Scientist: The target is purine nucleoside phosphorylase from Chloroflexota.

Target sequence: MFGAGPGRGGGWVAQADAMVTDQPDTPLTMRFADCTPVLFYDPVKGVIGMAHAGWRGTVNGIAARVVGVMQRAFGCRPADIQAAIGPSIGPDRYQVGEEVVDAVMRYFGTTDGLIRRDPRDGTAYLNLWEANRRDLERAGVEDIEVAGLCTATRTDEFFSHRAEKGRTGRFGAVLSL

Starting minibinder: QKKYKLYILDLDYEPDSTETFYIPRFGGVKFKVTIKGNKATVEILEAESEVEVKASYDPEEKTLEIEVIQ

Structure prediction before any mutation:
């Protein structure tokens, strides 16, 4: 069934990181567990997008790239785009290694507000919410909503959601025109 | 002429990848897209009506454009 990103068994290769369309009755559907959902809507051009932003996608600019497709393929103006960053693992729980810290520095030019370190042992934590918000802001998006709900610390709410979806630690998002 | 257009971005594209799609428009269309190098090819697996499915792949943007036309 279409509506979920690619990523199938039997010789399948990597799932899609994002999808964009302007067609009505074409739901965009993705399943999320430990990555950040980013949703896009341009009400002027009638365009929707959805991105699956883990740390790798985030530091490779997946959010800004979706804005770019909306601009080039559909004529969207970034200032008309409404973006939402959905529930996902939060900055208090998303521990990352130094290779990720280095990638954040390379892409954003700073770790301020993006990487927090435990003063006792230097363990680094990544704020995927702020990283994606900043990427959208740099791409010219002005209307950005961040849910601010950590799926790793809200397991009583997301546990029931996971059971209904049949996968541990996953939930779905649907966006349609 | 009715068209359905979708753009798909995949940062981790691998050569010779194959993806299967189902679109619930036009009475239902199931098709397979194979990306080999810079070229996308389409095989229609199931269709209830006469449709044309086109795909093109941009390796620099790692973006797949799909059109379904009735």
């Amino acid at each position: 069934m279409f509506g979920a990103g690619p990523g199938r068994g039997g010789g399948w290769v990597a799932q899609a990181d994002a999808m964009v369309t302007d067609q009505p009755d074409t739901p965009l559907t993705m399943r999320f567990a430990d990555c950040t959902p980013v949703l896009f809507y341009d009400p002027v051009k009638g365009v929707i997008g959805m991105a699956h932003a883990g740390w790798r996608g985030t530091v490779n600019g997946i959010a800004a790239r979706v804005v770019g497709v909306m601009q080039r393929a559909f004529g969207c103006r970034p200032a008309d785009i409404q973006a939402a960053i959905g529930p996902s693992i939060g900055p208090d729980r998303y521990q990352v290694g130094e290779e990720v810290v280095d990638a954040v520095m390379r892409y954003f030019g700073t770790t301020d507000g993006l990487i927090r370190r435990d003063p006792r042992d230097g363990t680094a934590y990544l704020n995927l919410w702020e990283a994606n918000r900043r990427d959208l802001e740099r791409a010219g998006v002005e209307d950005i909503e961040v849910a601010g709900l950590c799926t790793a610390t809200r397991t009583d709410e997301f546990f029931s959601h996971r059971a209904e979806k049949g996968r541990t630690g996953r939930f779905g998002a649907v966006l349609s025109l | 002429q009715k068209k359905y257009k979708l753009y798909i971005l995949d940062l981790d594209y691998e050569p010779d990848s194959t993806e299967t799609f189902y679109i619930p428009r036009f009475g239902g269309v199931k098709f397979k897209v194979t990306i080999k190098g810079n070229k996308a090819t389409v095989e229609i697996l199931e269709a209830e009506s006469e449709v044309e499915v086109k795909a093109s792949y941009d390796p620099e943007e790692k973006t797949l454009e799909i059109e379904v036309i009735q």

Colleague: Every structure and change in binding here is computed, not measured.

Scientist: Briefly, what does the binder substitution P24T do to binding?

Colleague: It greatly improves predicted binding. In the binder, loop residue P24 has no lasting contact, while T24 grazes target G11 and W12. The binder shifts: its Y4 gains packing on target D22 and P24, and its K5 a backbone hydrogen bond to D22, though its L11 leaves target G57. Removing proline may free the loop and let the first strand settle. This variant becomes the template.

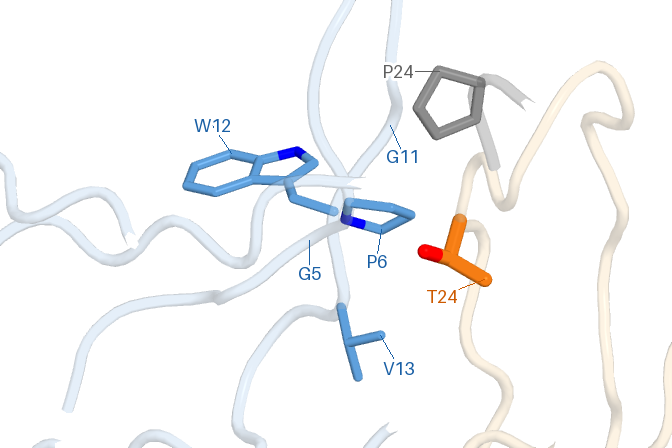
P24T near target G11 and W12, with the old binder overlaid on the new pose, the old side chain gray, the new orange and target residues blue. In every panel, a dashed line is a polar contact in that particular model; only those that persist from model to model count as bonds in the text.

Scientist: How does R25G change affinity?

Colleague: It is predicted to lower it, so the template stays. Binder R25 brushes target P6, whereas glycine brushes target D25 and T26. Such faint contacts explain little, though glycine may loosen the loop.

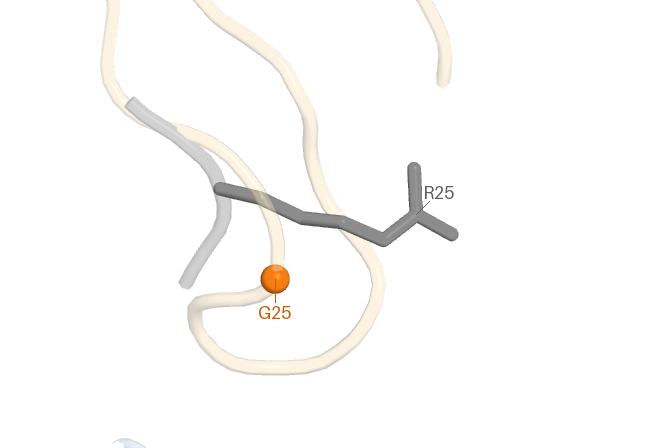
R25G, with the old binder overlaid on the new pose and no target residue near enough to draw.

Scientist: Which binds more tightly, the Y7E variant or the template?

Colleague: The template, by a wide predicted margin. Both residues, on the binder's first strand, pair backbones with target V20 and lie against V69, A73 and F74. The likely cost is putting a charge on that hydrophobic patch in place of an aromatic ring.

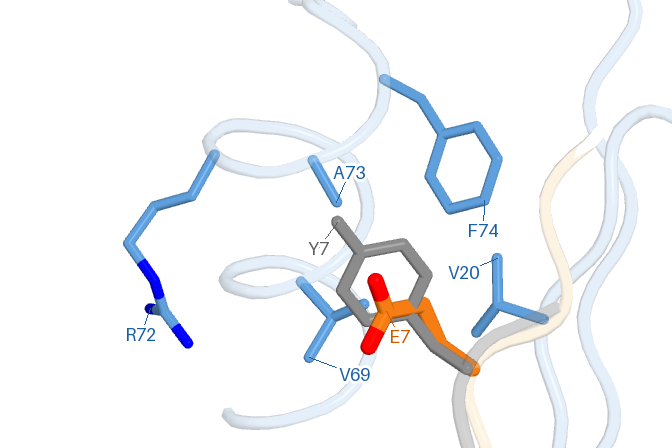
Y7E beside target V20, V69, A73 and F74.

Scientist: What affinity change is expected from L9M, D10L and T24F together?

Colleague: None to speak of, so none is kept. The pose shifts, and binder M9 retains leucine's backbone bonds to target D17 and A18 and its hydrophobic contacts, also touching V66. Binder L10 replaces a like charge near target D17 with packing on A16, while binder F24 makes no lasting contact. Gains and losses may cancel.

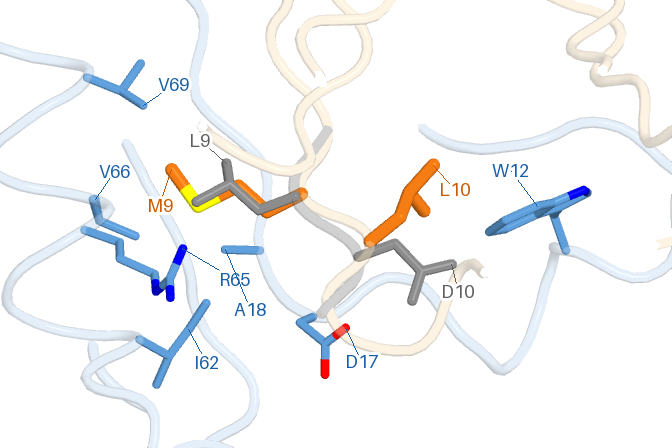
L9M and D10L near target D17, A18, I62, V66 and V69.

Scientist: Is the variant with Y7I, F26W and I44D stronger or weaker than the template?

Colleague: Weaker, as modelled. In a shifted pose, binder I7 keeps target V20, V69 and F74 but loses A73. The binder's loop residue 26 moves from target T21, Q23 and T26 to D25 and P27. Its position 44, on the fourth strand, has no stable target contact either way. No substitution can be blamed alone.

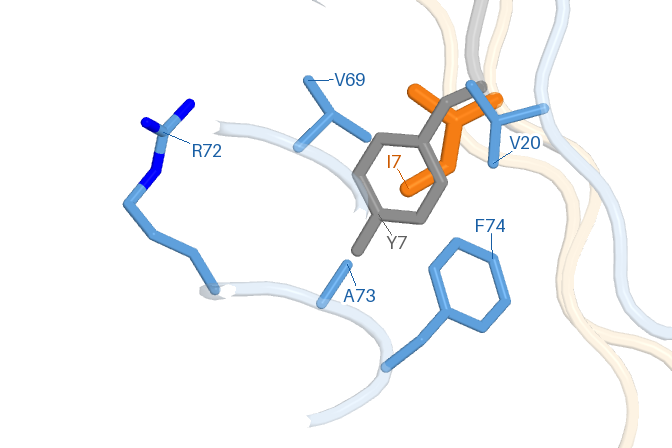
Y7I beside target V20, V69, A73 and F74.

Scientist: What does L9W do to binding?

Colleague: It severely impairs predicted binding. Binder L9 nestles among target A18, I62, R65 and V69, but with tryptophan no reliable pose emerges. The indole is probably too large for that pocket.

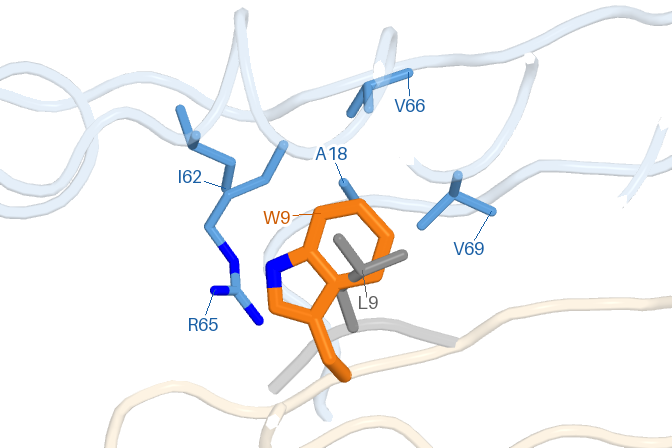
L9W among target A18, I62, R65, V66 and V69.

Scientist: How do Y7K, L9Y and R25N change affinity?

Colleague: They are expected to lower it sharply, and the binder's placement becomes uncertain. Plausibly, lysine suits the patch around target F74 poorly and tyrosine crowds the pocket by target I62. Their effects can't be separated from that of the loop substitution.

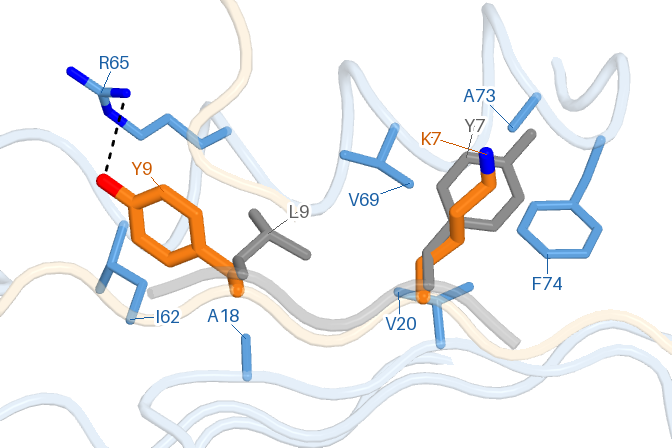
L9Y and Y7K near target A18, I62, V69 and F74.

Scientist: Which binds more tightly, the template or a variant with K5L, T24P and D58G?

Colleague: The template is predicted to, by far, and the variant has no dependable pose. Binder K5 hydrogen-bonds to the backbone of target A73 and rests on F74, and leucine's side chain cannot form hydrogen bonds. T24P also undoes the first step's gain, while binder D58, on the fifth strand, has no lasting contact to lose. Each one's share is unknown.

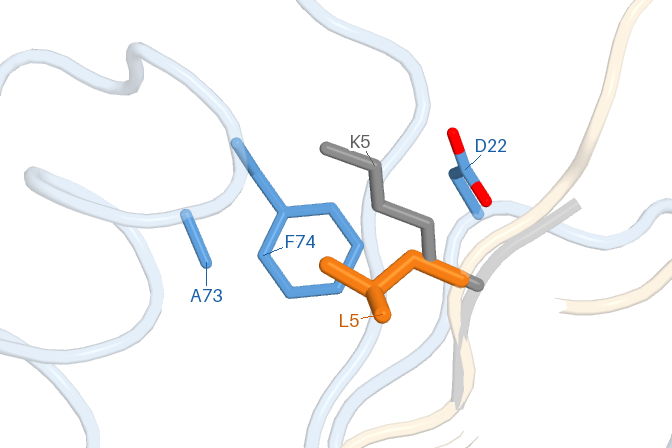
K5L beside target D22, A73 and F74.

Scientist: What change is expected from L9T, F26L and G27P?

Colleague: A large decrease, again without a trustworthy pose. Small, polar threonine may underfill the pocket that holds binder L9. But the step also alters the binder's F26, which lies on target T21, Q23 and T26, and the glycine next to it, so the cause stays open.

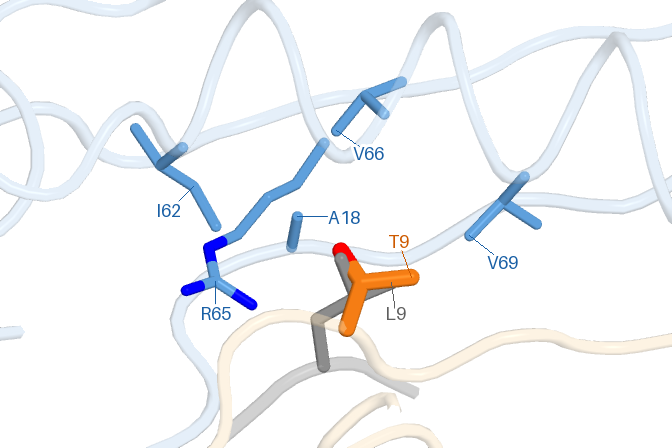
L9T overlaid on the earlier pose, among target A18, I62, R65, V66 and V69.

Scientist: Does D10F make a stronger binder or a weaker one?

Colleague: A stronger one, by prediction. Binder D10, at the end of the first strand, sits near the similarly negative target D17. Phenylalanine instead lies against target Q15 and A16 and makes a backbone hydrogen bond to R65. As the pose adjusts, binder K62 and T63 also bond to target R65, and binder L11 regains target G57. Relieved repulsion and new packing probably both help. F10 joins T24 in the template.

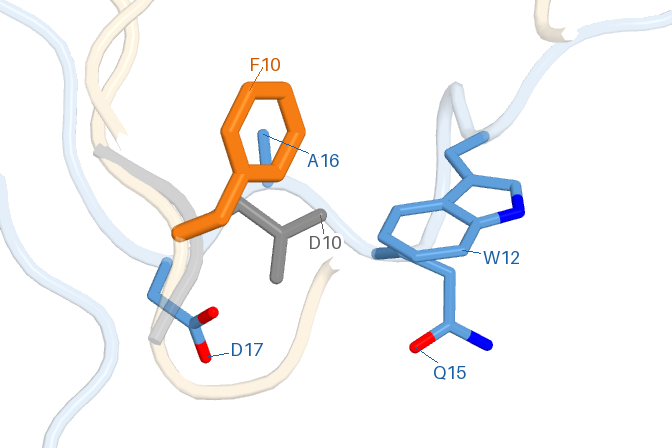
D10F beside target W12, Q15, A16 and D17.

Scientist: And the effect of G27P alone on binding?

Colleague: Essentially none is predicted, so the template stands. Binder G27 skims target Q23 and T26. Proline packs against Q23, but binder F26 loses target T26, perhaps an even trade.

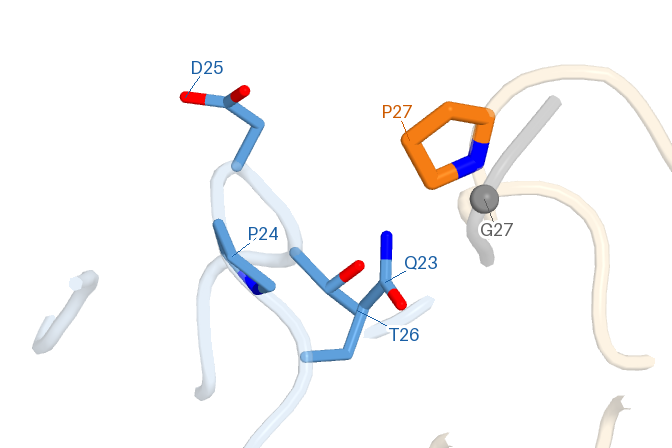
G27P near target Q23, P24, D25 and T26.

Scientist: How does Y4I change affinity?

Colleague: Computed affinity falls steeply. Binder Y4, early in the first strand, spans target D22, Q23 and P24, while isoleucine reaches only Q23. Binder K5 also loses its bonds to target D22 and A73, and new contacts with target W12 and A14 don't compensate. The broad ring seems to anchor this end of the strand.

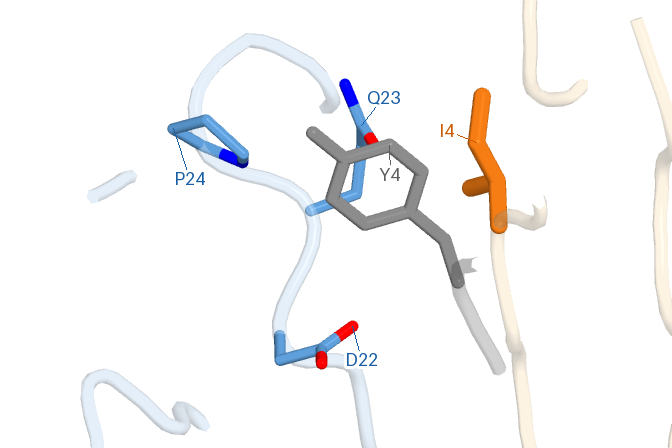
Y4I beside target D22, Q23 and P24.

Scientist: Compare the template with a variant carrying Y22L, R25G and G27P. Which binds more tightly?

Colleague: The variant is predicted to, and it becomes the template. On the binder's second strand, Y22 lies against target R8 and G9, whereas L22 only grazes target W12. The pose shifts: binder G25 makes a backbone hydrogen bond to target T26, binder F26 trades T26 for target F2, and binder P27 touches only lightly. Alone, R25G scores worse on an earlier template and G27P is neutral, so proline may help by steadying the glycine loop. Y22L is never tried alone, however, so the credit belongs to the set.

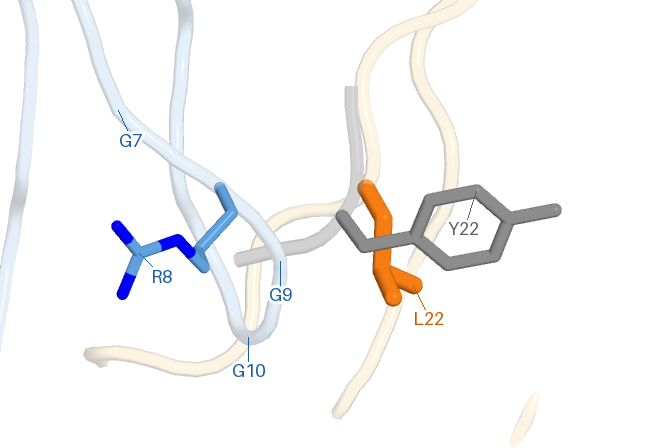
Y22L near target G7, R8, G9 and G10.

Scientist: What affinity change is expected for L6F?

Colleague: A decrease. Binder L6, on the first strand, contacts target F2. Phenylalanine adds target M19, T21 and L28, but binder G25 loses its bond to target T26. The extra bulk may displace that loop.

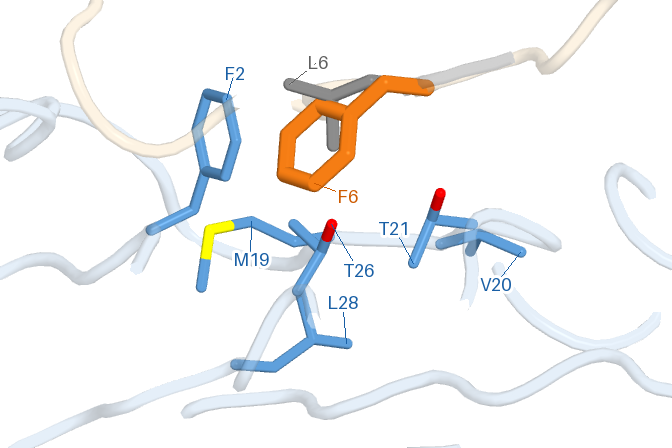
L6F among target F2, M19, T21, T26 and L28.

Scientist: Is the L6V variant stronger or weaker than the template?

Colleague: Much weaker, as modelled. Valine touches target T21 instead of F2. Binder K5 gains backbone pairing with target D22 but loses its bond to A73, and the salt bridge from binder E61 to target R72 disappears. With larger and smaller side chains both losing, leucine's size and shape appear to seat the strand best.

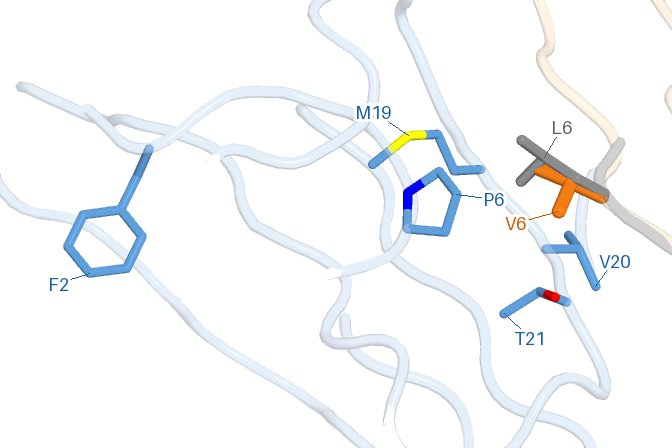
L6V near target F2, M19, V20 and T21.

Scientist: Which design is best overall?

Colleague: The one with D10F, Y22L, P24T, R25G and G27P. It has a confidently modelled interface and is predicted to bind far better than the start.

Final sequence: QKKYKLYILFLDYEPDSTETFLITGFPGVKFKVTIKGNKATVEILEAESEVEVKASYDPEEKTLEIEVIQ

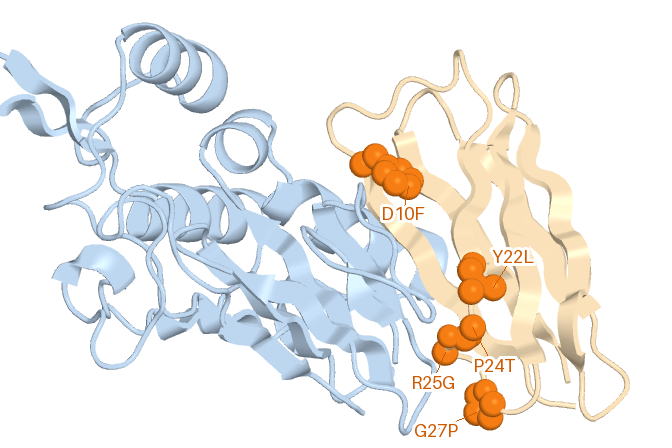
The final complex, with the target pale blue, the binder pale orange and side chains changed from the start as orange spheres.

Scientist: What does this target want from a binder?

Colleague: The predictions favor a strand that pairs backbones with target D17, A18 and V20 and carries well-fitted side chains. That means tyrosine at binder position 4 against target D22 to P24, tyrosine at 7 on the patch around target F74, and leucine at 6 against target F2. Binder position 9 suits leucine, with methionine tolerated in one combination, and position 10 suits phenylalanine over an acid.

Around that core, the favored design keeps polar links from binder K5 to target A73, and from binder E61, K62 and T63 to the target helix bearing R65 and R72. Its own loop has T24, with G25 and P27 adopted together with L22.

In the binder, the predictions argue against negative charge at 7, tryptophan at 9, isoleucine at 4, resizing position 6 and proline at 24. Extra contacts alone are no reason to keep a substitution.